Recognition of the RelE toxin by a nanobody

A tyrosine marked the site, its ring projecting from the N-terminal strand toward neighbouring helices that carried both hydrophobic and charged side chains. The target was RelE, the toxin of a bacterial addiction module, and the binder was a nanobody of 125 residues. All structures and binding outcomes described here were computed rather than measured.

Target sequence: MYRIEYGKQAIKALRKMPKNMRHRIMEKVNTLASAPFYAANVKKLSGSENVYRLRVADWRIVYIVEDDRLLISIVKIDARGGVYK

Starting nanobody: EVQLVESGGGLVEAGGSLRLSCVASGLASSLKSMAWFRQVPGQEREFVSHILPDVDFRYYADSVKGRFTISRDNAKNAMYLQMNELKPDDTAVYYCAADRKPVMFYSVNDNAEFWGQGTQVTVSS

Folding the sequences together gives this model.
């Protein structure tokens, strides 16, 4: 299983969003620990070898997988269209 | 240096309750994630519950969901595990774990920075 670490931007975004969406996102992110590459709503981002995006409702979670360290780094969490200002 | 000390374990009858405490000393204000694990001798360590206080996120293993509640008291540098409706299967040594990074503790493969010494919980039938 992979270790999951949240970056500073991701923590700030999680603090600003409604609590129910925060918990939904974090529970979905937790499922990446056993299946970071092929989970539902995951895409590999072009232009990088190890960067992926998870979609949860209108939110996008960008993460890096360092397979040699069994590490997932959550680097960016954004709402599509600026839903949460 | 951060040190974690568990307390509150003991013997309790099935259906009863216990409250475990984990007190952190040293640079405890720098801890961003904390968790409870448990282990029965001869078995792998099992995840119990996890808290990321900065985002008010709590997570529980299915086996304890609805019966256990994790919480944190920043003023006392303490984390608690309230254990209700205890069952004989809850008998184990309970360990506190913590990390200075906002990480998800998940399984026996988690590499927490700091671990406590453990406290025994025994649930009699």
């Amino acid at each position: 299983m992979y270790r999951i670490e949240y970056g500073k931007q991701a923590i700030k975004a999680l603090r600003k969003m409604p609590k129910n969406m925060r918990h939904r996102i974090m529970e979905k992110v937790n499922t990446l620990a056993s299946a970071p590459f092929y989970a539902a709503n995951v895409k590999k981002l072009s232009g990088s070898e190890n960067v992926y995006r998870l979609r949860v409702a209108d939110w996008r979670i960008v993460y890096i997988v360092e397979d040699d360290r069994l590490l997932i780094s959550i680097v960016k969490i954004d709402a599509r269209g600026g839903v949460y200002k | 240096e951060v040190q974690l000390v568990e307390s509150g374990g003991g013997l309790v009858e099935a259906g009863g309750s216990l409250r475990l405490s984990c007190v952190a000393s040293g640079l405890a204000s720098s801890l961003k994630s904390m968790a409870w694990f448990r282990q029965v001798p001869g078995q792998e360590r099992e995840f119990v519950s996890h808290i990321l206080p900065d985002v008010d996120f709590r997570y529980y293993a299915d086996s304890v969901k609805g019966r256990f509640t994790i919480s944190r008291d920043n003023a006392k540098n303490a984390m608690y595990l309230q254990m209700n409706e205890l069952k004989p299967d809850d008998t184990a040594v309970y360990y506190c774990a913590a990390d200075r990074k906002p990480v998800m503790f998940y399984s026996v493969n988690d590499n927490a920075e700091f671990w406590g010494q453990g406290t025994q919980v025994t649930v009699s039938s």

Numbering is sequential along each chain, not by an antibody scheme. Every mutation was in the nanobody, in CDR2 (positions 52 to 59) or CDR3 (101 to 111), and residues numbered below 50 here belong to RelE. Each variant was built on and compared with the best design so far, called the working design.

1. P102A+V103L+M104T altered the part of CDR3 lying along the target's strand. Pro102 had touched Tyr6 and Ile11, Val103 Arg3 and Glu5, and Met104 Ile4, Tyr6, Met26 and Asn30. With these mutations, predicted binding came out stronger, and the variant became the working design. Backbone pairing with Tyr6 and Ile4 survived. Thr104 had a shorter reach but added hydrogen bonds to Arg3 and the backbone of Ile4, which may have helped, although no mutation was tested alone.

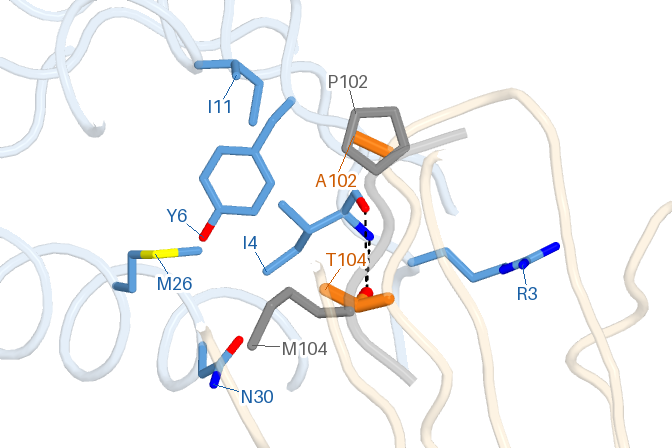
M104T and P102A near the target's Arg3, Ile4, Tyr6 and Ile11, with old side chains gray, new ones orange and target residues blue. Dashes in these pictures mark polar contacts in a single prediction; the description keeps to bonds found in a majority of the models.

2. V55L+F105Y enlarged Val55, which sat among the target's Ile11, Leu14, Arg22 and Met26, and added a hydroxyl to Phe105, which lay against Arg3. When the pair was introduced, the modelled complex was far weaker. The nanobody shifted, Tyr105 left Arg3, and Leu52 lost Tyr6. Leu55 still reached the helices but may have been too large to sit as valine had.

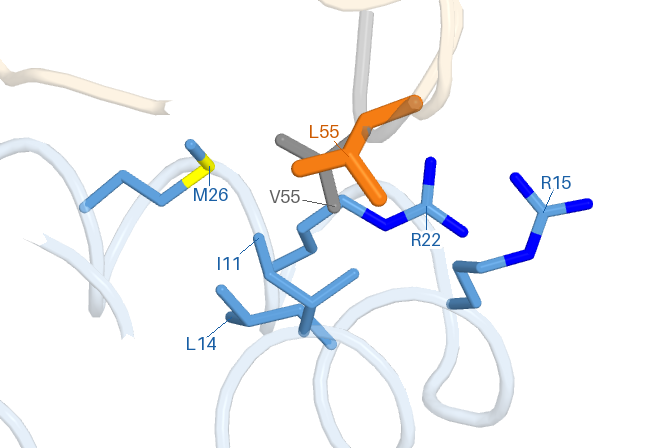
V55L among the target's Ile11, Leu14, Arg15, Arg22 and Met26.

3. L103R+T104I+N111E changed Leu103, which rested on the target's Glu5, Thr104, which bonded to Ile4 and Arg3, and Asn111, whose backbone bonded to Arg3. The predicted outcome was a decline in binding. Arg103 placed a positive charge near Arg3, Ile104 lacked threonine's hydrogen-bonding hydroxyl, and Glu111 made no lasting contact. Any of these could have contributed.

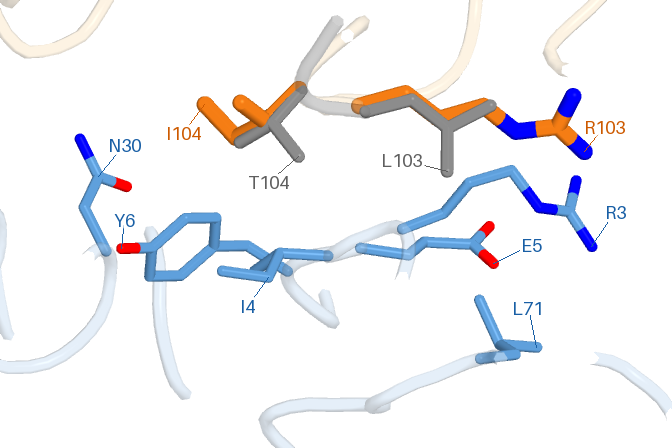
T104I and L103R beside the target's Arg3, Ile4, Glu5 and Tyr6.

4. L52E+D110G replaced Leu52, which leaned on the target's Tyr6, and Asp110, which formed a salt bridge with Arg3. The pair ranked as a heavy loser for predicted binding. No reliable binding arrangement emerged. A carboxylate is costly to bury against an aromatic ring, which offered one possible explanation, and the missing salt bridge offered another.

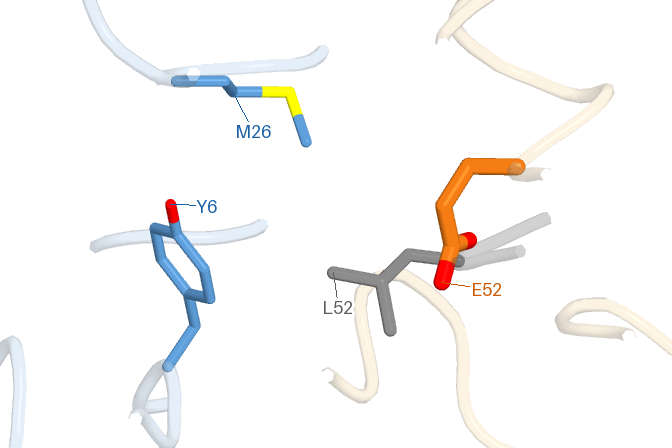
L52E near the target's Tyr6 and Met26.

5. L103V+D110G+N111K shortened Leu103 over the target's Glu5, removed the Asp110 bridge to Arg3, and replaced Asn111, another partner of Arg3. With these mutations, predicted binding came out about equal, and the working design was retained. Val103 touched Arg3 and Glu5, Lys111 kept the backbone bond, and the nanobody's Asp99 and Lys101 gained salt bridges to Arg3 and Glu5. That D110G was tolerated here pointed to L52E as the likelier problem in variant 4.

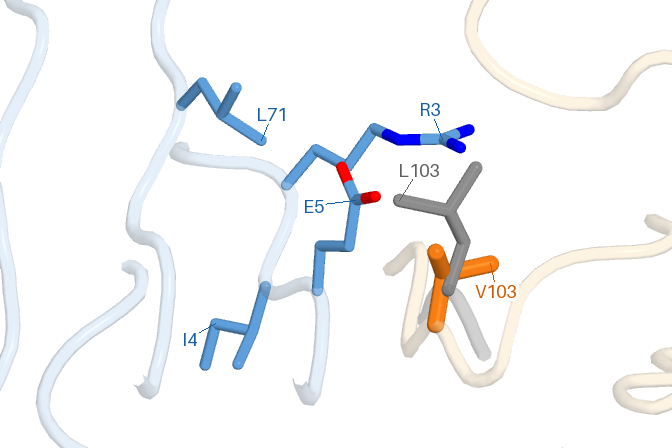
L103V beside the target's Arg3, Ile4 and Glu5.

6. L52K+F105H put polar side chains in place of Leu52, on the target's Tyr6, and Phe105, on Arg3. When both were introduced, the predicted complex was far weaker. The nanobody again had no dependable placement. Both signs of charge at position 52 had now accompanied this result, suggesting a need for hydrophobic contact, though His105 may have shared the blame.

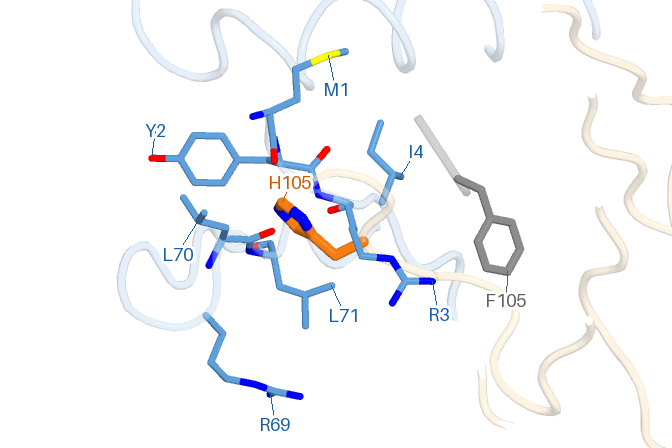
F105H, with the variant laid onto the earlier design's pose, near the target's Met1, Tyr2, Arg3 and Ile4.

7. L52F+L103I exchanged the leucines that touched the target's Tyr6 and Glu5. The computed outcome was an improvement in binding, and this became the working design. Phe52 reached Met26 as well as Tyr6, while Ile103 covered both Arg3 and Glu5. The ring probably filled more of the hydrophobic space between strand and helix, and β-branched isoleucine suits an extended backbone, but their contributions were not separated.

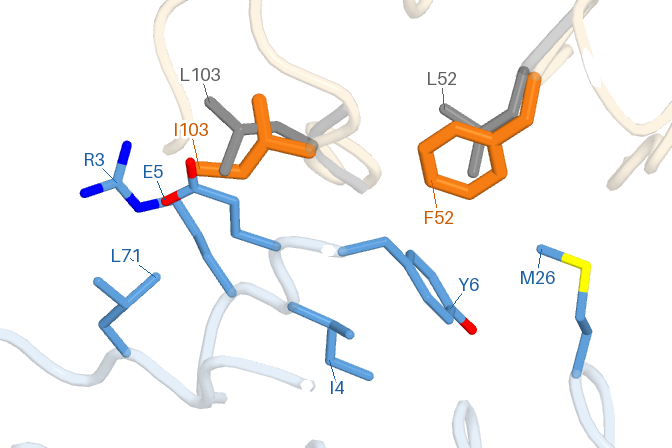
L103I and L52F with the target's Arg3, Glu5, Tyr6 and Met26.

8. D54E+F57W+I103V changed Asp54, which grazed the target's Ile11 and Arg15, Phe57, which lay across His23, Met26 and Glu27, and Ile103, over Arg3 and Glu5. The combination proved a large setback for predicted binding. Glu54 gained a salt bridge to Arg15, and Trp57 and Val103 kept their predecessors' partners. Val55 and Asp110 lost packing against Arg22 and Arg3, respectively, but the contacts hardly explained so large a decline.

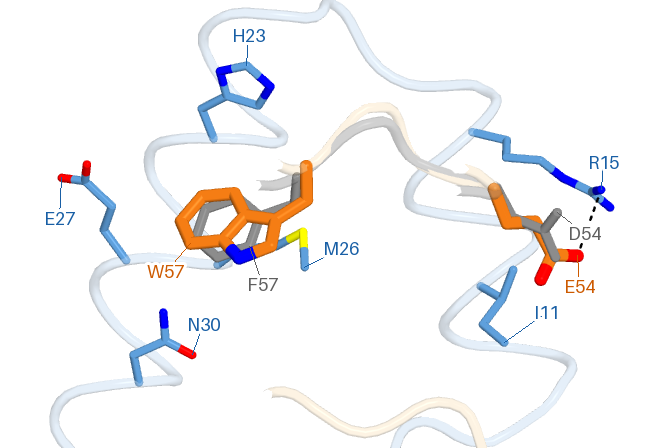
F57W and D54E near the target's Ile11, Arg15, His23, Met26 and Glu27.

9. F52I+F57W shrank Phe52, which touched the target's Tyr6 and Met26, and enlarged Phe57, which touched His23, Met26 and Glu27. With this pair, predicted binding came out far weaker. No trustworthy arrangement was found, so there were no new contacts to interpret. Both side chains remained hydrophobic, and the cause was unclear.

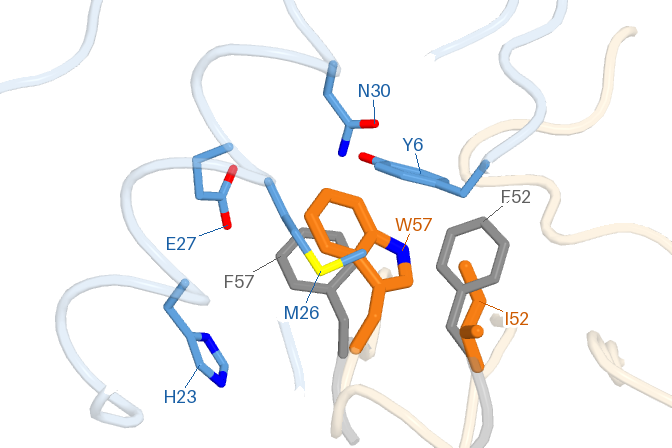
F57W and F52I, with the variant laid onto the earlier design's pose, near the target's Tyr6, His23, Met26 and Glu27.

10. D54E+K101R+I103V lengthened Asp54, near the target's Ile11 and Arg15, replaced Lys101, against Glu5, and trimmed Ile103, over Arg3 and Glu5. When these were introduced, the modelled complex was weaker. Glu54 packed against Ile11 without a salt bridge, and Val103 kept its partners. Arg101 stayed on Glu5 but approached the like charge of Arg3, although this comparison could not show whether that mattered.

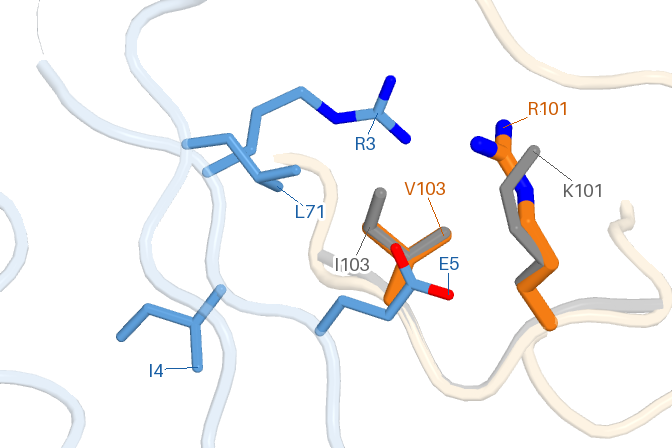
I103V and K101R beside the target's Arg3, Ile4 and Glu5.

11. F52V+F57M removed the CDR2 rings that together covered the target's Tyr6, His23, Met26 and Glu27. The predicted outcome was a steep decline in binding. Val52 no longer reached the target consistently, and Met57 touched only Met26. The smaller side chains probably left this surface poorly covered.

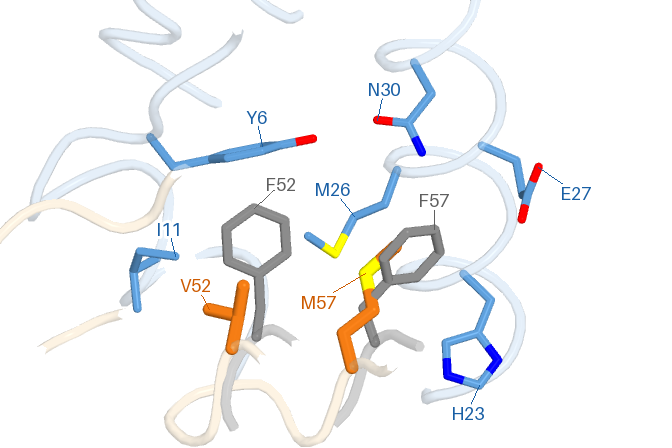
F57M and F52V near the target's Tyr6, His23, Met26 and Glu27.

12. F52L+A102L restored leucine in place of Phe52, on the target's Tyr6 and Met26, and enlarged Ala102, which touched Ile11 and paired with the backbone of Tyr6. Predicted binding made this pair a loser by a wide margin. Leu102 added packing on Tyr6, but Leu52 only brushed Met26, Val55 lost Ile11 and Arg22, and Thr104 lost its side-chain bond to Ile4. Extra bulk at position 102 may have displaced its neighbours.

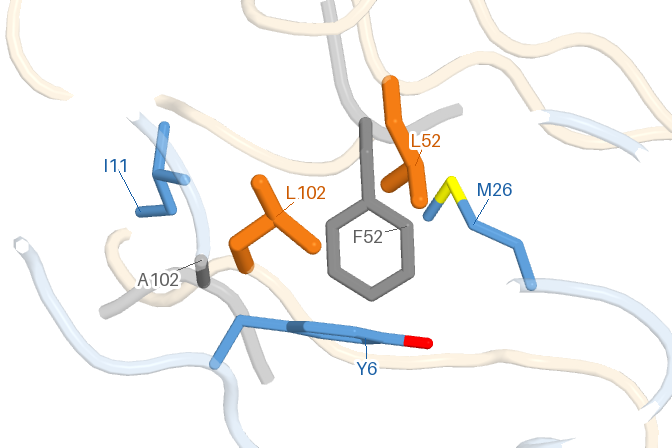
A102L and F52L around the target's Tyr6, Ile11 and Met26.

13. D56E+Y59P+A102I changed Asp56 and Tyr59, which skimmed the target's His23 and Asn30, respectively, and Ala102, beside Tyr6 and Ile11. With these mutations, computed binding came out far weaker. Glu56 gained a salt bridge to Arg22 and hydrogen bonds to His23, while Pro59 lost contact. Ile102 packed on Tyr6, and Thr104 again lost its side-chain bond to Ile4. Crowding at position 102 was plausible, as was backbone strain from the proline.

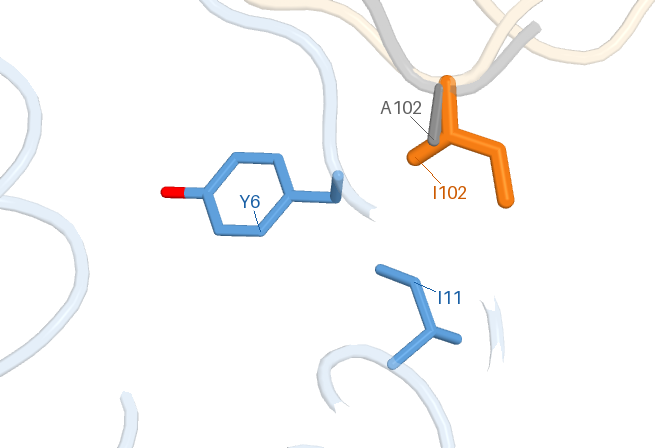
A102I beside the target's Tyr6 and Ile11.

14. T104D+Y106D+D110R placed new charges at Thr104, bonded to the target's Ile4, Tyr106, at the edge of Asn30, and Asp110, against Arg3. When they were introduced, the predicted complex was far weaker. No credible binding geometry remained. Asp104 would have brought a charge against the strand's backbone, and Arg110 would have faced another arginine, both probably unfavorable.

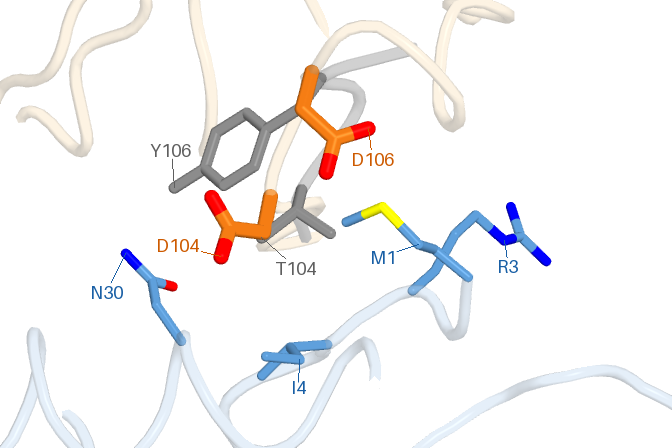
T104D and Y106D, with the variant laid onto the earlier design's pose, near the target's Met1, Arg3, Ile4 and Asn30.

15. D54Q+V55I+Y106R changed Asp54, loosely beside the target's Ile11 and Arg15, Val55, nestled among Ile11, Leu14, Arg15, Arg22 and Met26, and Tyr106, near Asn30. The modelled outcome was a sharp decline in binding. Gln54 remained peripheral, Arg106 touched Ala33, and Ile55 lost packing on Arg22, as Leu55 had. That recurrence hinted at a pocket sized for valine.

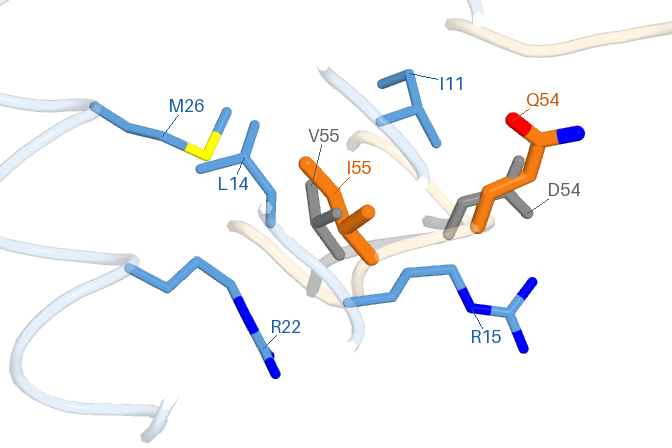
V55I and D54Q among the target's Ile11, Leu14, Arg15, Arg22 and Met26.

16. V55I+Y59F added a carbon to Val55, in its pocket between the target's helices, and removed the hydroxyl of Tyr59, at the fringe of Asn30. The pair ranked far behind in predicted binding. Phe59 made the same slight contact, whereas Ile55 lost both its packing and its backbone hydrogen bond with Arg22. Although not isolated, enlargement at position 55 was the likelier cause.

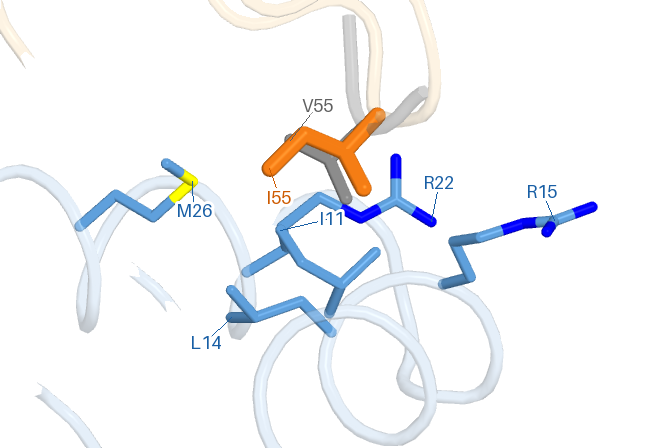
V55I among the target's Ile11, Leu14, Arg15, Arg22 and Met26.

17. D54E+I103V extended Asp54, near the target's Ile11 and Arg15, and shortened Ile103, over Arg3 and Glu5. With this pair, predicted binding came out far weaker. Glu54 formed a salt bridge to Arg15, but Val55 lost Ile11 and Val103 lost Arg3. The pair could therefore account for the decline in variant 8 without Trp57, and variant 10 had fared less badly with Arg101 added. Since Val103 was tolerated in variant 5, suspicion fell mainly on Glu54.

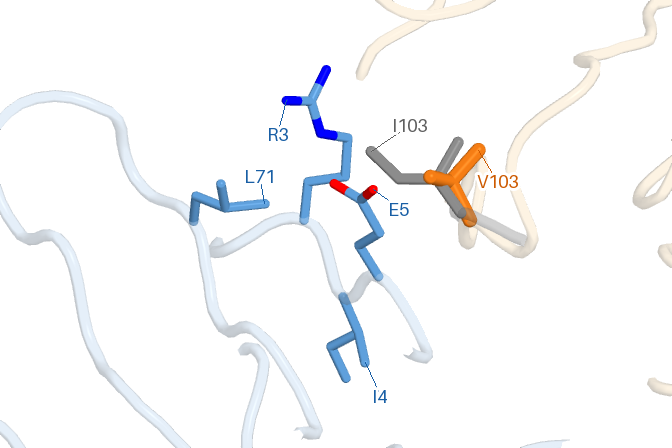
I103V beside the target's Arg3, Ile4 and Glu5.

18. F52I+F57W+N111K changed Phe52, on the target's Tyr6 and Met26, Phe57, on His23, Met26 and Glu27, and Asn111, which by now had no stable contact. When these were introduced, the predicted complex was tighter, and the variant became the working design. Ile52 held Tyr6, Trp57 covered Met26, Glu27 and Asn30, and the backbone of Lys111 bonded to Arg3. Only N111K distinguished this from variant 9, so it made the difference in this setting. It may have steadied CDR3, but a backbone bond did not explain the preference for lysine, and variant 5 had carried it without gain.

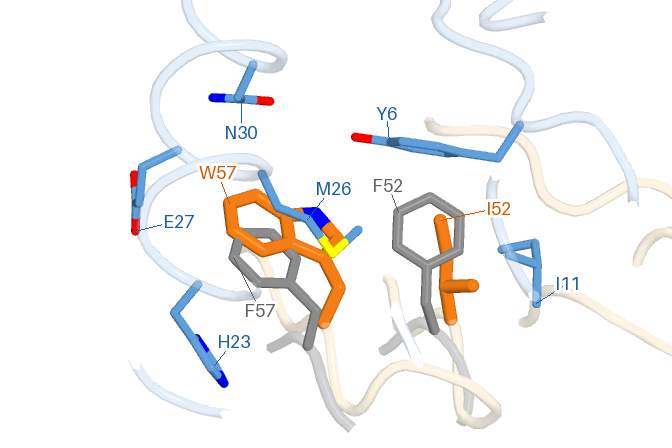
F57W and F52I near the target's Tyr6, Met26, Glu27 and Asn30.

Variant 18 was the best design overall, with a confidently modelled interface and far better predicted binding than the start. It carried L52I+F57W+P102A+V103I+M104T+N111K.

Final nanobody: EVQLVESGGGLVEAGGSLRLSCVASGLASSLKSMAWFRQVPGQEREFVSHIIPDVDWRYYADSVKGRFTISRDNAKNAMYLQMNELKPDDTAVYYCAADRKAITFYSVNDKAEFWGQGTQVTVSS

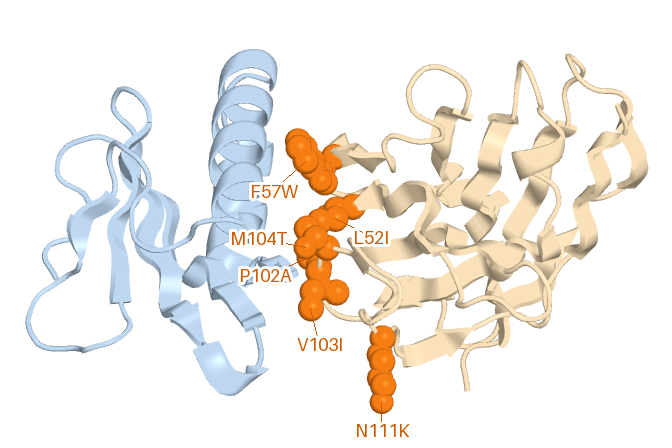
The whole final complex, with RelE pale blue, the nanobody pale orange, and side chains that differ from the start as orange spheres.

The predictions favored a CDR3 paired backbone to backbone with the target's Ile4 and Tyr6, using a small residue at 102, isoleucine at 103 and a hydrogen-bonding threonine at 104. The target's Arg3 was surrounded by the nanobody's Phe105, Tyr106, Asp110 and the backbone of Lys111. In CDR2, they favored valine at 55 between the helices, a sizeable hydrophobic residue at 52 against Tyr6, and an aromatic ring at 57 over Met26 and Glu27. The combination of Ile52 and Trp57 was favored only with Lys111.

The predictions disfavored variants with charge at 52 or 104, larger side chains at 55, leucine or isoleucine at 102, or glutamate at 54, though each was tested alongside other mutations. New salt bridges to the target's Arg15 or Arg22 never came with better predicted binding, suggesting that close fit and strand pairing mattered more at this site.